The target is bacterial dephospho-CoA kinase: MDKEINKVYPGKTNIIGITGGVGAGKSTVLGYIGEHYNCRIILSDDVANDIKKKGYPAYDKLVELLGEGILGADGEIDRGKMASAIFNNKNMLKNVNNILHPAVNTFIINIIEDEKARGELDFVFVEAALLIENGYDKIADELWYVYASENVRRQRLRSSRGYSDEKITDILGKQLDDATFRKHCQFVIDNSGSLQEAAAQIDQRLSEFETR

The starting binder is a nanobody, numbered sequentially along its chain: EVQLVESGGGLVQPGGSLRLSCAASGFTFDDYYMYWVRQAPGKGLEWVSEIDDDNSKKKYPQSVRGRFTISRDNAKNTLYLQMNSLRPEDTAVYYCAKSDYSFDSIISYGGEVVRGQGTLVTVSS

Modelled complex:
């Protein structure tokens, strides 16, 4: 029971960005953190889906850009109709991204600023594919790299997806290399082994944020 | 240098079947989401199908669900659309298209949608 870890963090909410390659186990790491720490976990893809809903400024901008024809019967953006609208104009994808990318980033930054102002959480974790490009390295206290050895990532992809070795090699060859992740991240979680081993690394690193 | 060449269109009676093919070259086929879109006479482009980069997730609008099947052969750089139970309203020019994104994702810096020249499907009694 994580309540036996009776640590006091200063009245400061720490912001940590999470990144890592396919098959490294980011969701397992984030699951452990969410169960054991007083924190909020923000997944950028979940934010993107939420801010496209009725009531958000991005929804209004997308409807203005693409037309009311992208709406389903419930007034929400219909995936297929939005896809058709994008295909009708070759520049439309760029225009959609120019709305969505800043809207997601602004929404996440506002969450971070609100949580820091309230001071009720010890941590906010942000998982996003483009952390550095969107300036999170200047906002986050640390960026973390979730690492797993190539053999482990291959085995996880083989058993979870049934991919051939040729397909796995192709997938892994498209990712940022280990050196690039390490260059941009202040902490590395080795998730090649058990959850207990990854949890120990997480616990050790997060203990360094205590008042000292 | 990116080329997408559709084939397999033709004249078919209602209730019939056709299989479309798209030969891809000039890019790493496995890296991209692939799509079929169509344009009926006098209408705009309509999305018909999406397949992810590893042939695991396939999506369709209601208008074709259960009748059309998208597939890909990454070893041959070829995209397919099996069209069954064809209706007169399926008459269109069908285009193969690529993109580095799913429509559910916001992560597509410099993303592009590239399509081929199309193949005509006519469904007529």
């Amino acid at each position: 029971m994580d309540k036996e870890i009776n640590k006091v963090y200063p009245g400061k909410t720490n912001i940590i960005g999470i990144t890592g390659g396919v098959g490294a186990g980011k969701s397992t790491v984030l699951g452990y953190i969410g169960e054991h720490y007083n924190c909020r976990i923000i997944l950028s893809d979940d934010v993107a889906n939420d801010i496209k809903k009725k009531g958000y400024p991005a929804y209004d901008k997308l409807v203005e850009l693409l037309g009311e024809g992208i709406l389903g019967a419930d007034g929400e953006i219909d995936r297929g109709k939005m896809a058709s609208a994008i295909f009708n104009n070759k520049n439309m994808l760029k225009n959609v991204n120019n709305i969505l990318h800043p809207a997601v980033n602004t929404f996440i930054i506002n969450i971070i600023e609100d949580e820091k102002a309230r001071g009720e959480l010890d941590f906010v974790f942000v998982e996003a594919a483009l952390l550095i490009e969107n300036g999170y390295d200047k906002i986050a206290d640390e960026l973390w790299y979730v690492y797993a050895s190539e053999n482990v990532r291959r085995q996880r992809l083989r058993s979870s997806r049934g991919y051939s070795d040729e397909k796995i090699t192709d997938i892994l060859g498209k990712q940022l290399d280990d050196a690039t992740f390490r260059k941009h991240c202040q902490f590395v979680i080795d998730n090649s082994g058990s959850l207990q081993e990854a949890a120990a690394q997480i616990d050790q690193r997060l203990s360094e944020f205590e008042t000292r | 240098e990116v080329q997408l060449v559709e084939s397999g269109g033709g004249l078919v009676q209602p209730g019939g079947s056709l299989r479309l093919s798209c030969a891809a070259s000039g890019f790493t086929f496995d890296d991209y989401y692939m799509y079929w879109v169509r344009q009926a006479p006098g209408k705009g482009l309509e999305w018909v199908s999406e397949i992810d980069d590893d042939n695991s997730k396939k999506k369709y609008p209601q208008s074709v669900r259960g009748r059309f099947t998208i597939s890909r052969d990454n070893a041959k750089n070829t995209l397919y659309l099996q069209m069954n139970s064809l209706r007169p309203e399926d008459t269109a020019v069908y285009y193969c298209a690529k993109s580095d994104y799913s429509f559910d994702s916001i992560i597509s810096y410099g993303g592009e949608v590239v399509r081929g020249q199309g193949t005509l499907v006519t469904v007529s009694s």

All structures and binding effects described here are computed predictions, not experimental findings.

In terms of predicted binding, Ile107Asp makes the binder inferior to its parent, the starting nanobody. Ile107, in CDR3, rests against target Ala129, whereas the aspartate variant has no reliable bound pose. The cost of placing a charge at a nonpolar contact is a likely cause. Ile107 stays.

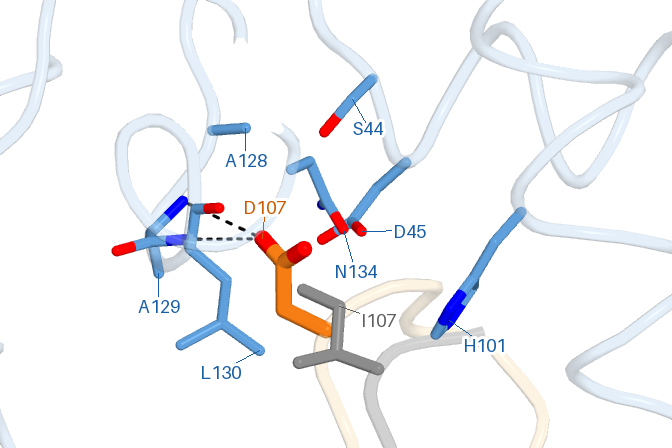
Ile107Asp near target His101, Ala129 and Leu130, with the old side chain gray, the new one orange and target residues blue. The close-ups each come from a single predicted structure, whose polar contacts are dashed; the description keeps to bonds found in a majority of the models.

Through Ser99Ala+Phe103Ile+Asp104Glu+Ser108Gln the binder is modified in CDR3, and its predicted affinity rises. Ile103 keeps the contacts with target Arg79 and Ala83 but gives up Ile86 and Phe87, while Glu104 preserves the salt bridge to Arg79. Gln108 lies against target Ala48, where serine only grazed the surface, and position 99 remains without a steady partner. The pose shifts: binder Ile106 moves from target Ala48 and Leu100 to Leu93, and binder Ile107 gains a backbone hydrogen bond to target Asn97. No single swap can be credited here, and all four pass into the new parent.

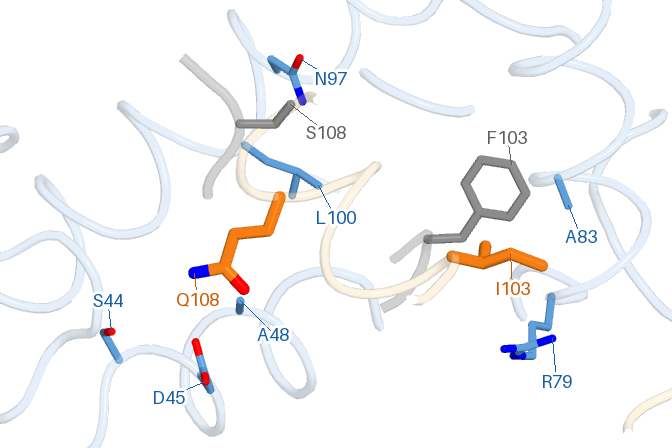
Phe103Ile and Ser108Gln with target Ala48, Arg79, Ala83 and Asn97.

Bearing Val113Ile, the binder is predicted to bind more strongly. Valine at this CDR3 position touches target Phe87; isoleucine, one carbon larger, also reaches Leu93. Binder Ile103 regains target Ile86 and Phe87 as well, suggesting fuller coverage of this hydrophobic patch. This design becomes the parent.

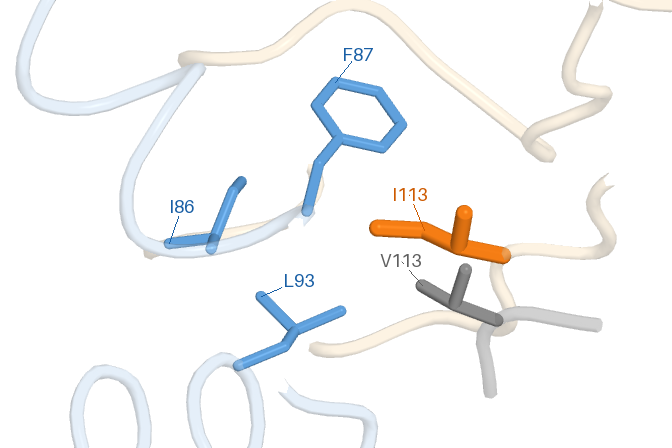
Val113Ile beside target Ile86, Phe87 and Leu93.

Incorporating Ile106Tyr is expected to reduce affinity sharply. Ile106 of CDR3 sits against target Ile86 and Leu93, and with tyrosine no convincing complex emerges. The rigid ring and its hydroxyl may fit poorly into a space suited to an aliphatic side chain. The parent is kept.

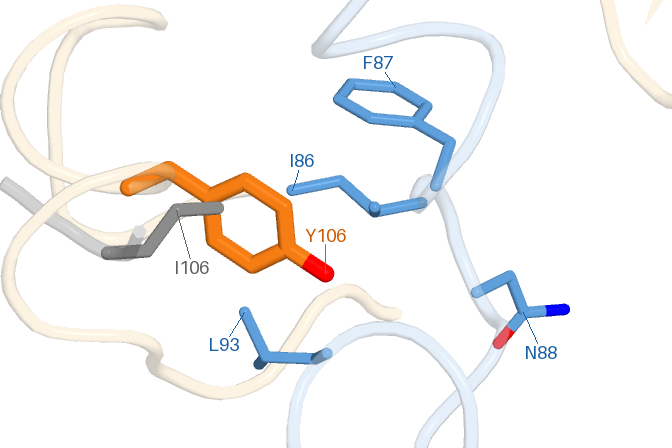
Ile106Tyr beside target Ile86, Phe87, Asn88 and Leu93.

Once Glu104Asp is introduced, the binder is modelled to bind more loosely. Both acids form a salt bridge with target Arg79, but with the shorter one, binder Ile103 loses its contact with Arg79 and binder Ile106 with target Ile86. Glutamate's extra reach probably lets the charges pair while neighboring residues stay well seated. Glu104 is retained.

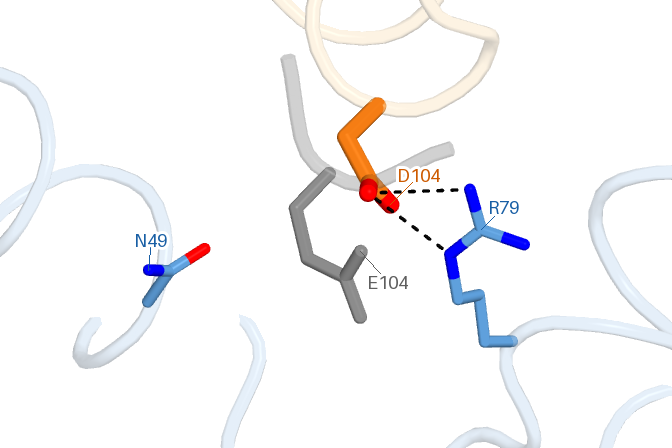
Glu104Asp with target Asn49 and Arg79.

Asp31Ser+Glu50Val+Asp100Thr+Ile107Asn, applied to the parent, yields a far looser binder in the prediction. In the parent, Asp31 of CDR1 hydrogen-bonds to target Ser164, Glu50 of CDR2 pairs with target Arg79, and Asp100 of CDR3 is peripheral. Binder Ile107 nestles among target Lys52, Ile86, Val96 and Leu100. The variant cannot be placed reliably. Losing a salt bridge and making a hydrophobic anchor polar could both contribute, and none of the swaps is kept.

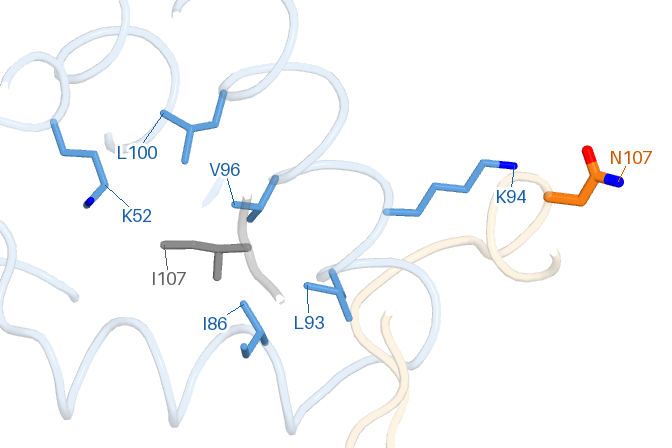
Ile107Asn, laid onto the parent's pose, among target Lys52, Ile86, Val96 and Leu100.

For binding the target, Ile113Ser is predicted to make the binder far inferior to the parent. Isoleucine covers target Phe87 and Leu93, and the serine variant finds no well-defined pose. A small polar side chain presumably leaves that patch uncovered, consistent with the earlier gain from valine to isoleucine. Ile113 stays.

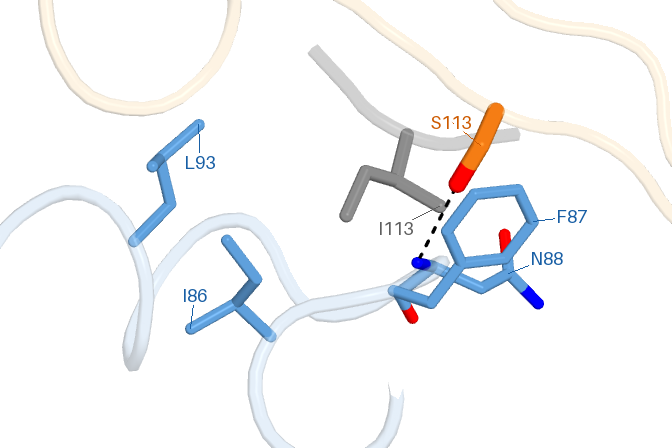
Ile113Ser near target Ile86, Phe87, Asn88 and Leu93.

Tyr109Glu modifies CDR3, and the computed affinity falls. Tyrosine hydrogen-bonds to target Asp45 and lies against both it and Ala129. Glutamate loses these contacts and sets a negative charge beside Asp45, so repulsion probably compounds the lost packing. The parent is unchanged.

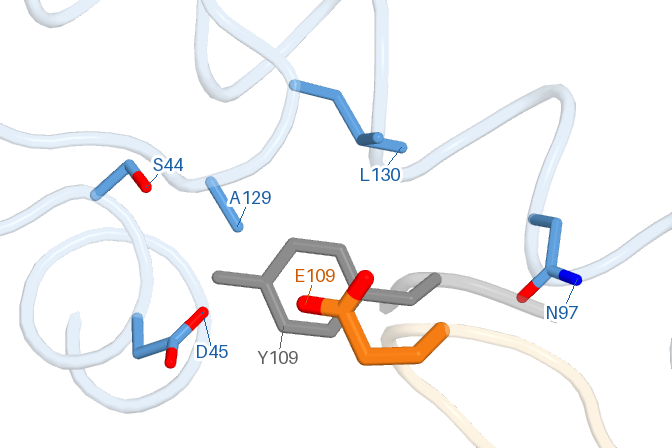
Tyr109Glu with target Ser44, Asp45, Ala129 and Leu130.

Carrying Gln108Leu, the binder is predicted to bind with about the same strength. Glutamine hydrogen-bonds to target Asp45 and has a backbone hydrogen bond to Asn97. Leucine gives up both, keeps target Ala48 and adds Leu100 and Val104. Nonpolar packing appears to offset the lost polar bonds, and without a gain the parent keeps Gln108.

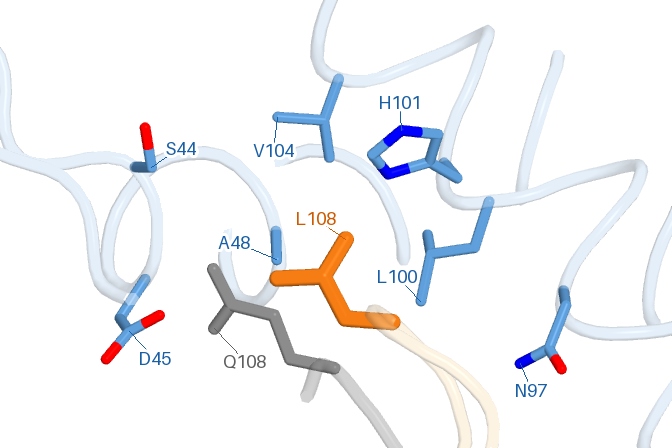
Gln108Leu among target Asp45, Ala48, Asn97, Leu100 and Val104.

Incorporating Asp100Glu is not expected to alter affinity appreciably. Aspartate only brushes target Lys167 and Lys174, and glutamate has no stable partner. A salt bridge appears between binder Asp31 and target Lys174, without evident benefit. Asp100 remains.

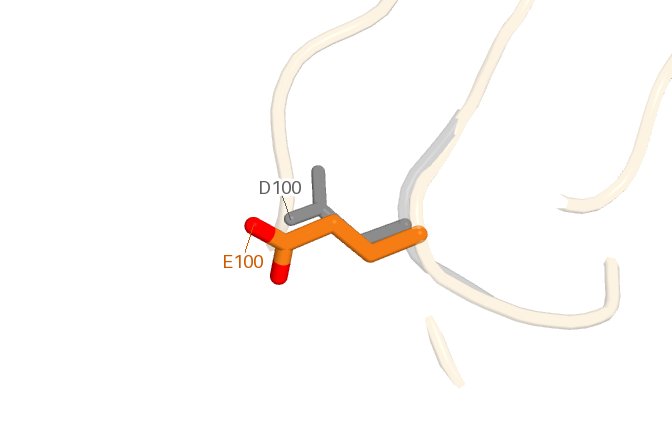
Asp100Glu, with the parent laid onto the new pose and no target residue close enough to draw.

Once Asp54Gln+Ile103Gln+Tyr109His+Gly111Leu is introduced, the binder is predicted to bind much more loosely. In the parent, Asp54 of CDR2 and Gly111 of CDR3 make little or no contact. By contrast, binder Ile103 lies across target Arg79, Ala83, Ile86 and Phe87, and binder Tyr109 engages target Asp45. The variant has no dependable pose. Disturbing these contacts is a plausible cause, although replacing glycine could also strain the loop. The parent stands.

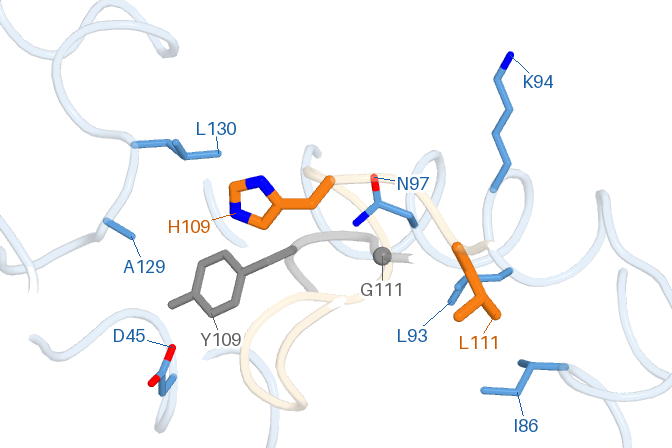
Tyr109His and Gly111Leu, laid onto the parent's pose, near target Asp45, Leu93, Asn97 and Ala129.

Thr28Gln+Asp31Tyr+Tyr35Leu+Gly110Thr, applied to the same parent, yields much weaker predicted binding. In CDR1, the swaps remove the Asp31 side chain that bonds to target Ser164 and the Tyr35 ring that meets target Phe87. Binder Thr28 and Gly110 only skim the target, though the glycine may help CDR3 turn. With no credible pose for the variant, the cause stays unresolved, and the design is dropped.

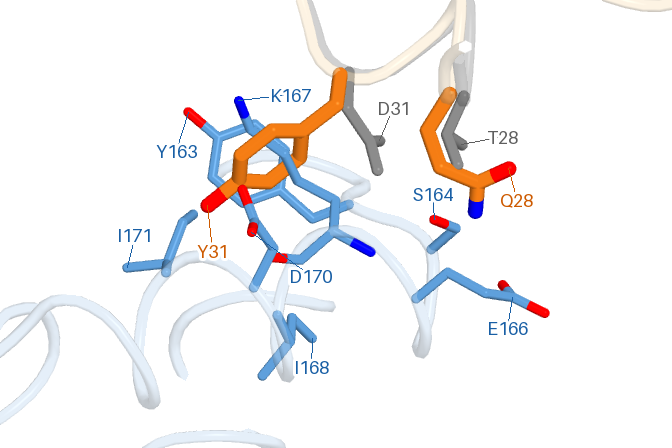
Asp31Tyr and Thr28Gln, laid onto the parent's pose, near target Ser164, Glu166, Lys167 and Asp170.

In terms of modelled binding, Tyr32Phe+Tyr35His+Glu104Phe+Ile107Arg makes the binder far inferior to the parent. Binder Phe32 remains marginal and His35 still touches target Phe87, but the pose shifts. Phe104 cannot form a salt bridge with target Arg79, and binder Glu50 loses its own. Arg107 leaves the largely hydrophobic site for salt bridges with target Asp45 and Glu127. These new pairs apparently fail to repay the losses, and the parent is kept.

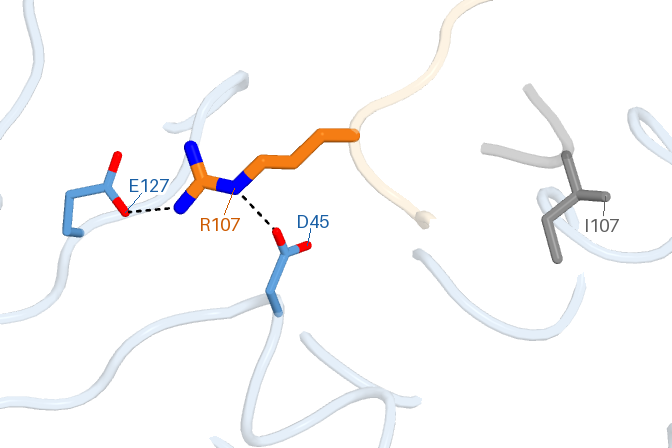
Ile107Arg with target Asp45 and Glu127, the parent laid onto the new pose.

Through Asp30Lys the binder is modified in CDR1, and its predicted affinity holds roughly steady. Neither residue contacts the target consistently, which probably explains why a charge reversal is tolerated. The swap is not carried forward.

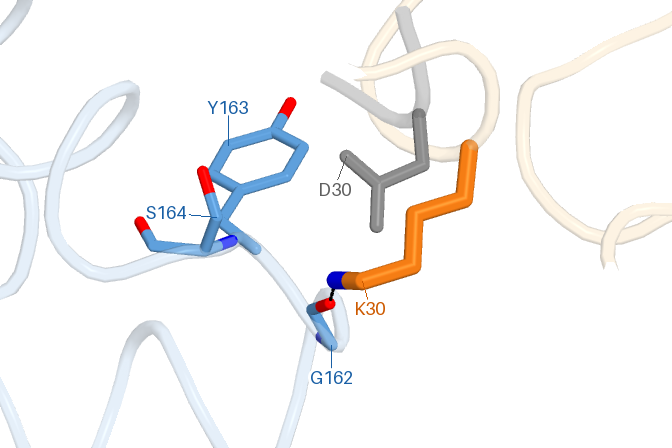
Asp30Lys near target Gly162, Tyr163 and Ser164.

Bearing Tyr101Gly, the binder is computed to bind more strongly. Neither residue at this CDR3 position has a lasting target contact. Elsewhere, binder Ile103 and Ile106 lose target Ile86, and binder Asp31 approaches the like-charged target Asp170, so the contacts do not explain the gain. Glycine may let the loop adopt a more favorable shape. This design becomes the parent.

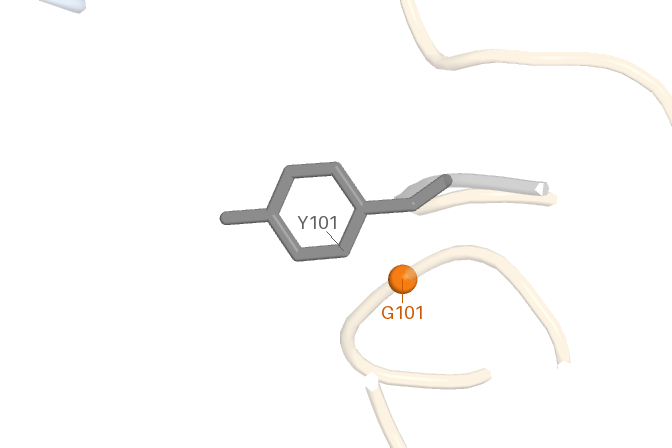
Tyr101Gly, with no target residue close enough to draw.

Incorporating Ile113Leu is predicted to reduce affinity. Leucine keeps target Phe87 but misses Leu93, and binder Tyr35 also loses its contact with Phe87. Because the two side chains are isomers, shape seems to matter here in addition to hydrophobicity. Ile113 is retained.

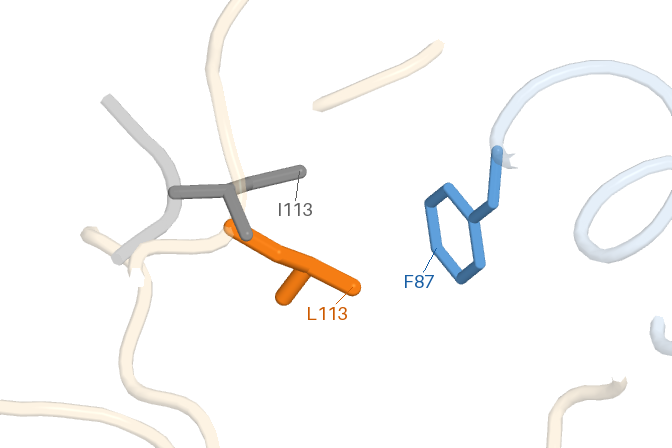
Ile113Leu beside target Phe87, the parent laid onto the new pose.

Once Gln108Asn is introduced, the binder is expected to bind more loosely. Asparagine still touches target Ala48 and adds a hydrogen bond to Lys52, but the backbone hydrogen bond moves from target Asn97 to His101. Binder Asp30 and Asp53 also lose their links to target Lys167. The shorter amide may secure its local bonds at the expense of the wider fit. Gln108 stays.

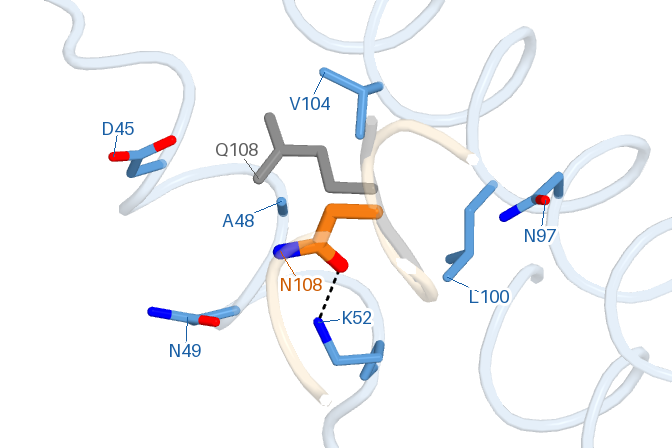
Gln108Asn among target Asp45, Ala48, Lys52 and Asn97.

Asp30Glu+Tyr35Trp+Glu104Ser+Ile106Met, applied to the parent, is predicted to yield a far looser binder. The original residues contact target Lys167, Phe87, Arg79 and Leu93, respectively, and the variant has no trustworthy pose. Serine cannot supply the salt bridge, and tryptophan and methionine may upset the packing, but their effects cannot be separated. The parent is kept.

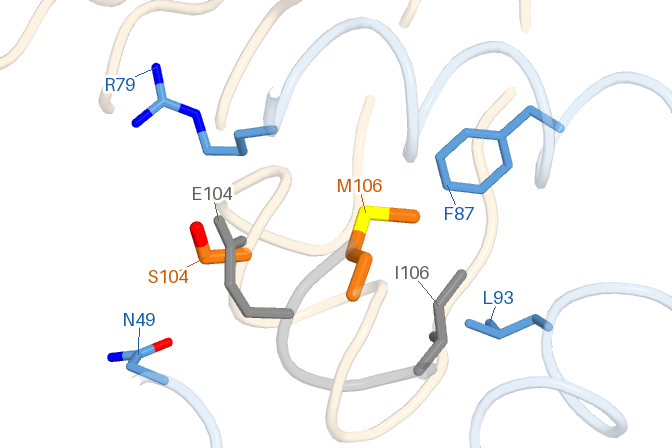
Glu104Ser and Ile106Met with target Asn49, Arg79, Phe87 and Leu93.

The best design overall is Ser99Ala+Tyr101Gly+Phe103Ile+Asp104Glu+Ser108Gln+Val113Ile. It is predicted to bind far better than the starting nanobody, with moderate confidence in the modelled interface.

Its sequence is: EVQLVESGGGLVQPGGSLRLSCAASGFTFDDYYMYWVRQAPGKGLEWVSEIDDDNSKKKYPQSVRGRFTISRDNAKNTLYLQMNSLRPEDTAVYYCAKADGSIESIIQYGGEIVRGQGTLVTVSS

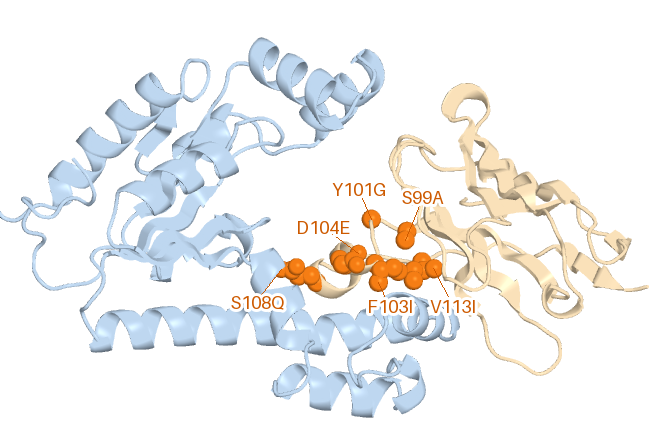
The whole final complex, with the target pale blue, the binder pale orange and side chains that differ from the start as orange spheres.

The predictions favor a binder that covers the target's hydrophobic helical surface, from Met82 and Ala83 through Phe87 and Leu93 to Val96 and Leu100, with branched aliphatic side chains. Isoleucines at binder positions 103, 106, 107 and 113 do this, supported around target Phe87 by binder Tyr35, Val37 and Leu45. The preference is clearest at 113, where isoleucine outperforms valine, leucine and serine.

Around this core, the predictions favor acidic partners for target Arg79, supplied by binder Glu50 and by glutamate rather than aspartate at 104. Tyrosine at 109 suits target Asp45. Binder position 108 accepts glutamine or leucine better than asparagine, and glycine is preferred to tyrosine at 101, while the single swaps tried at 30 and 100 matter little. The changes to avoid are polar or charged residues at the hydrophobic anchors, tyrosine at 106, an acid facing target Asp45, and combinations that sacrifice the salt bridges to Arg79.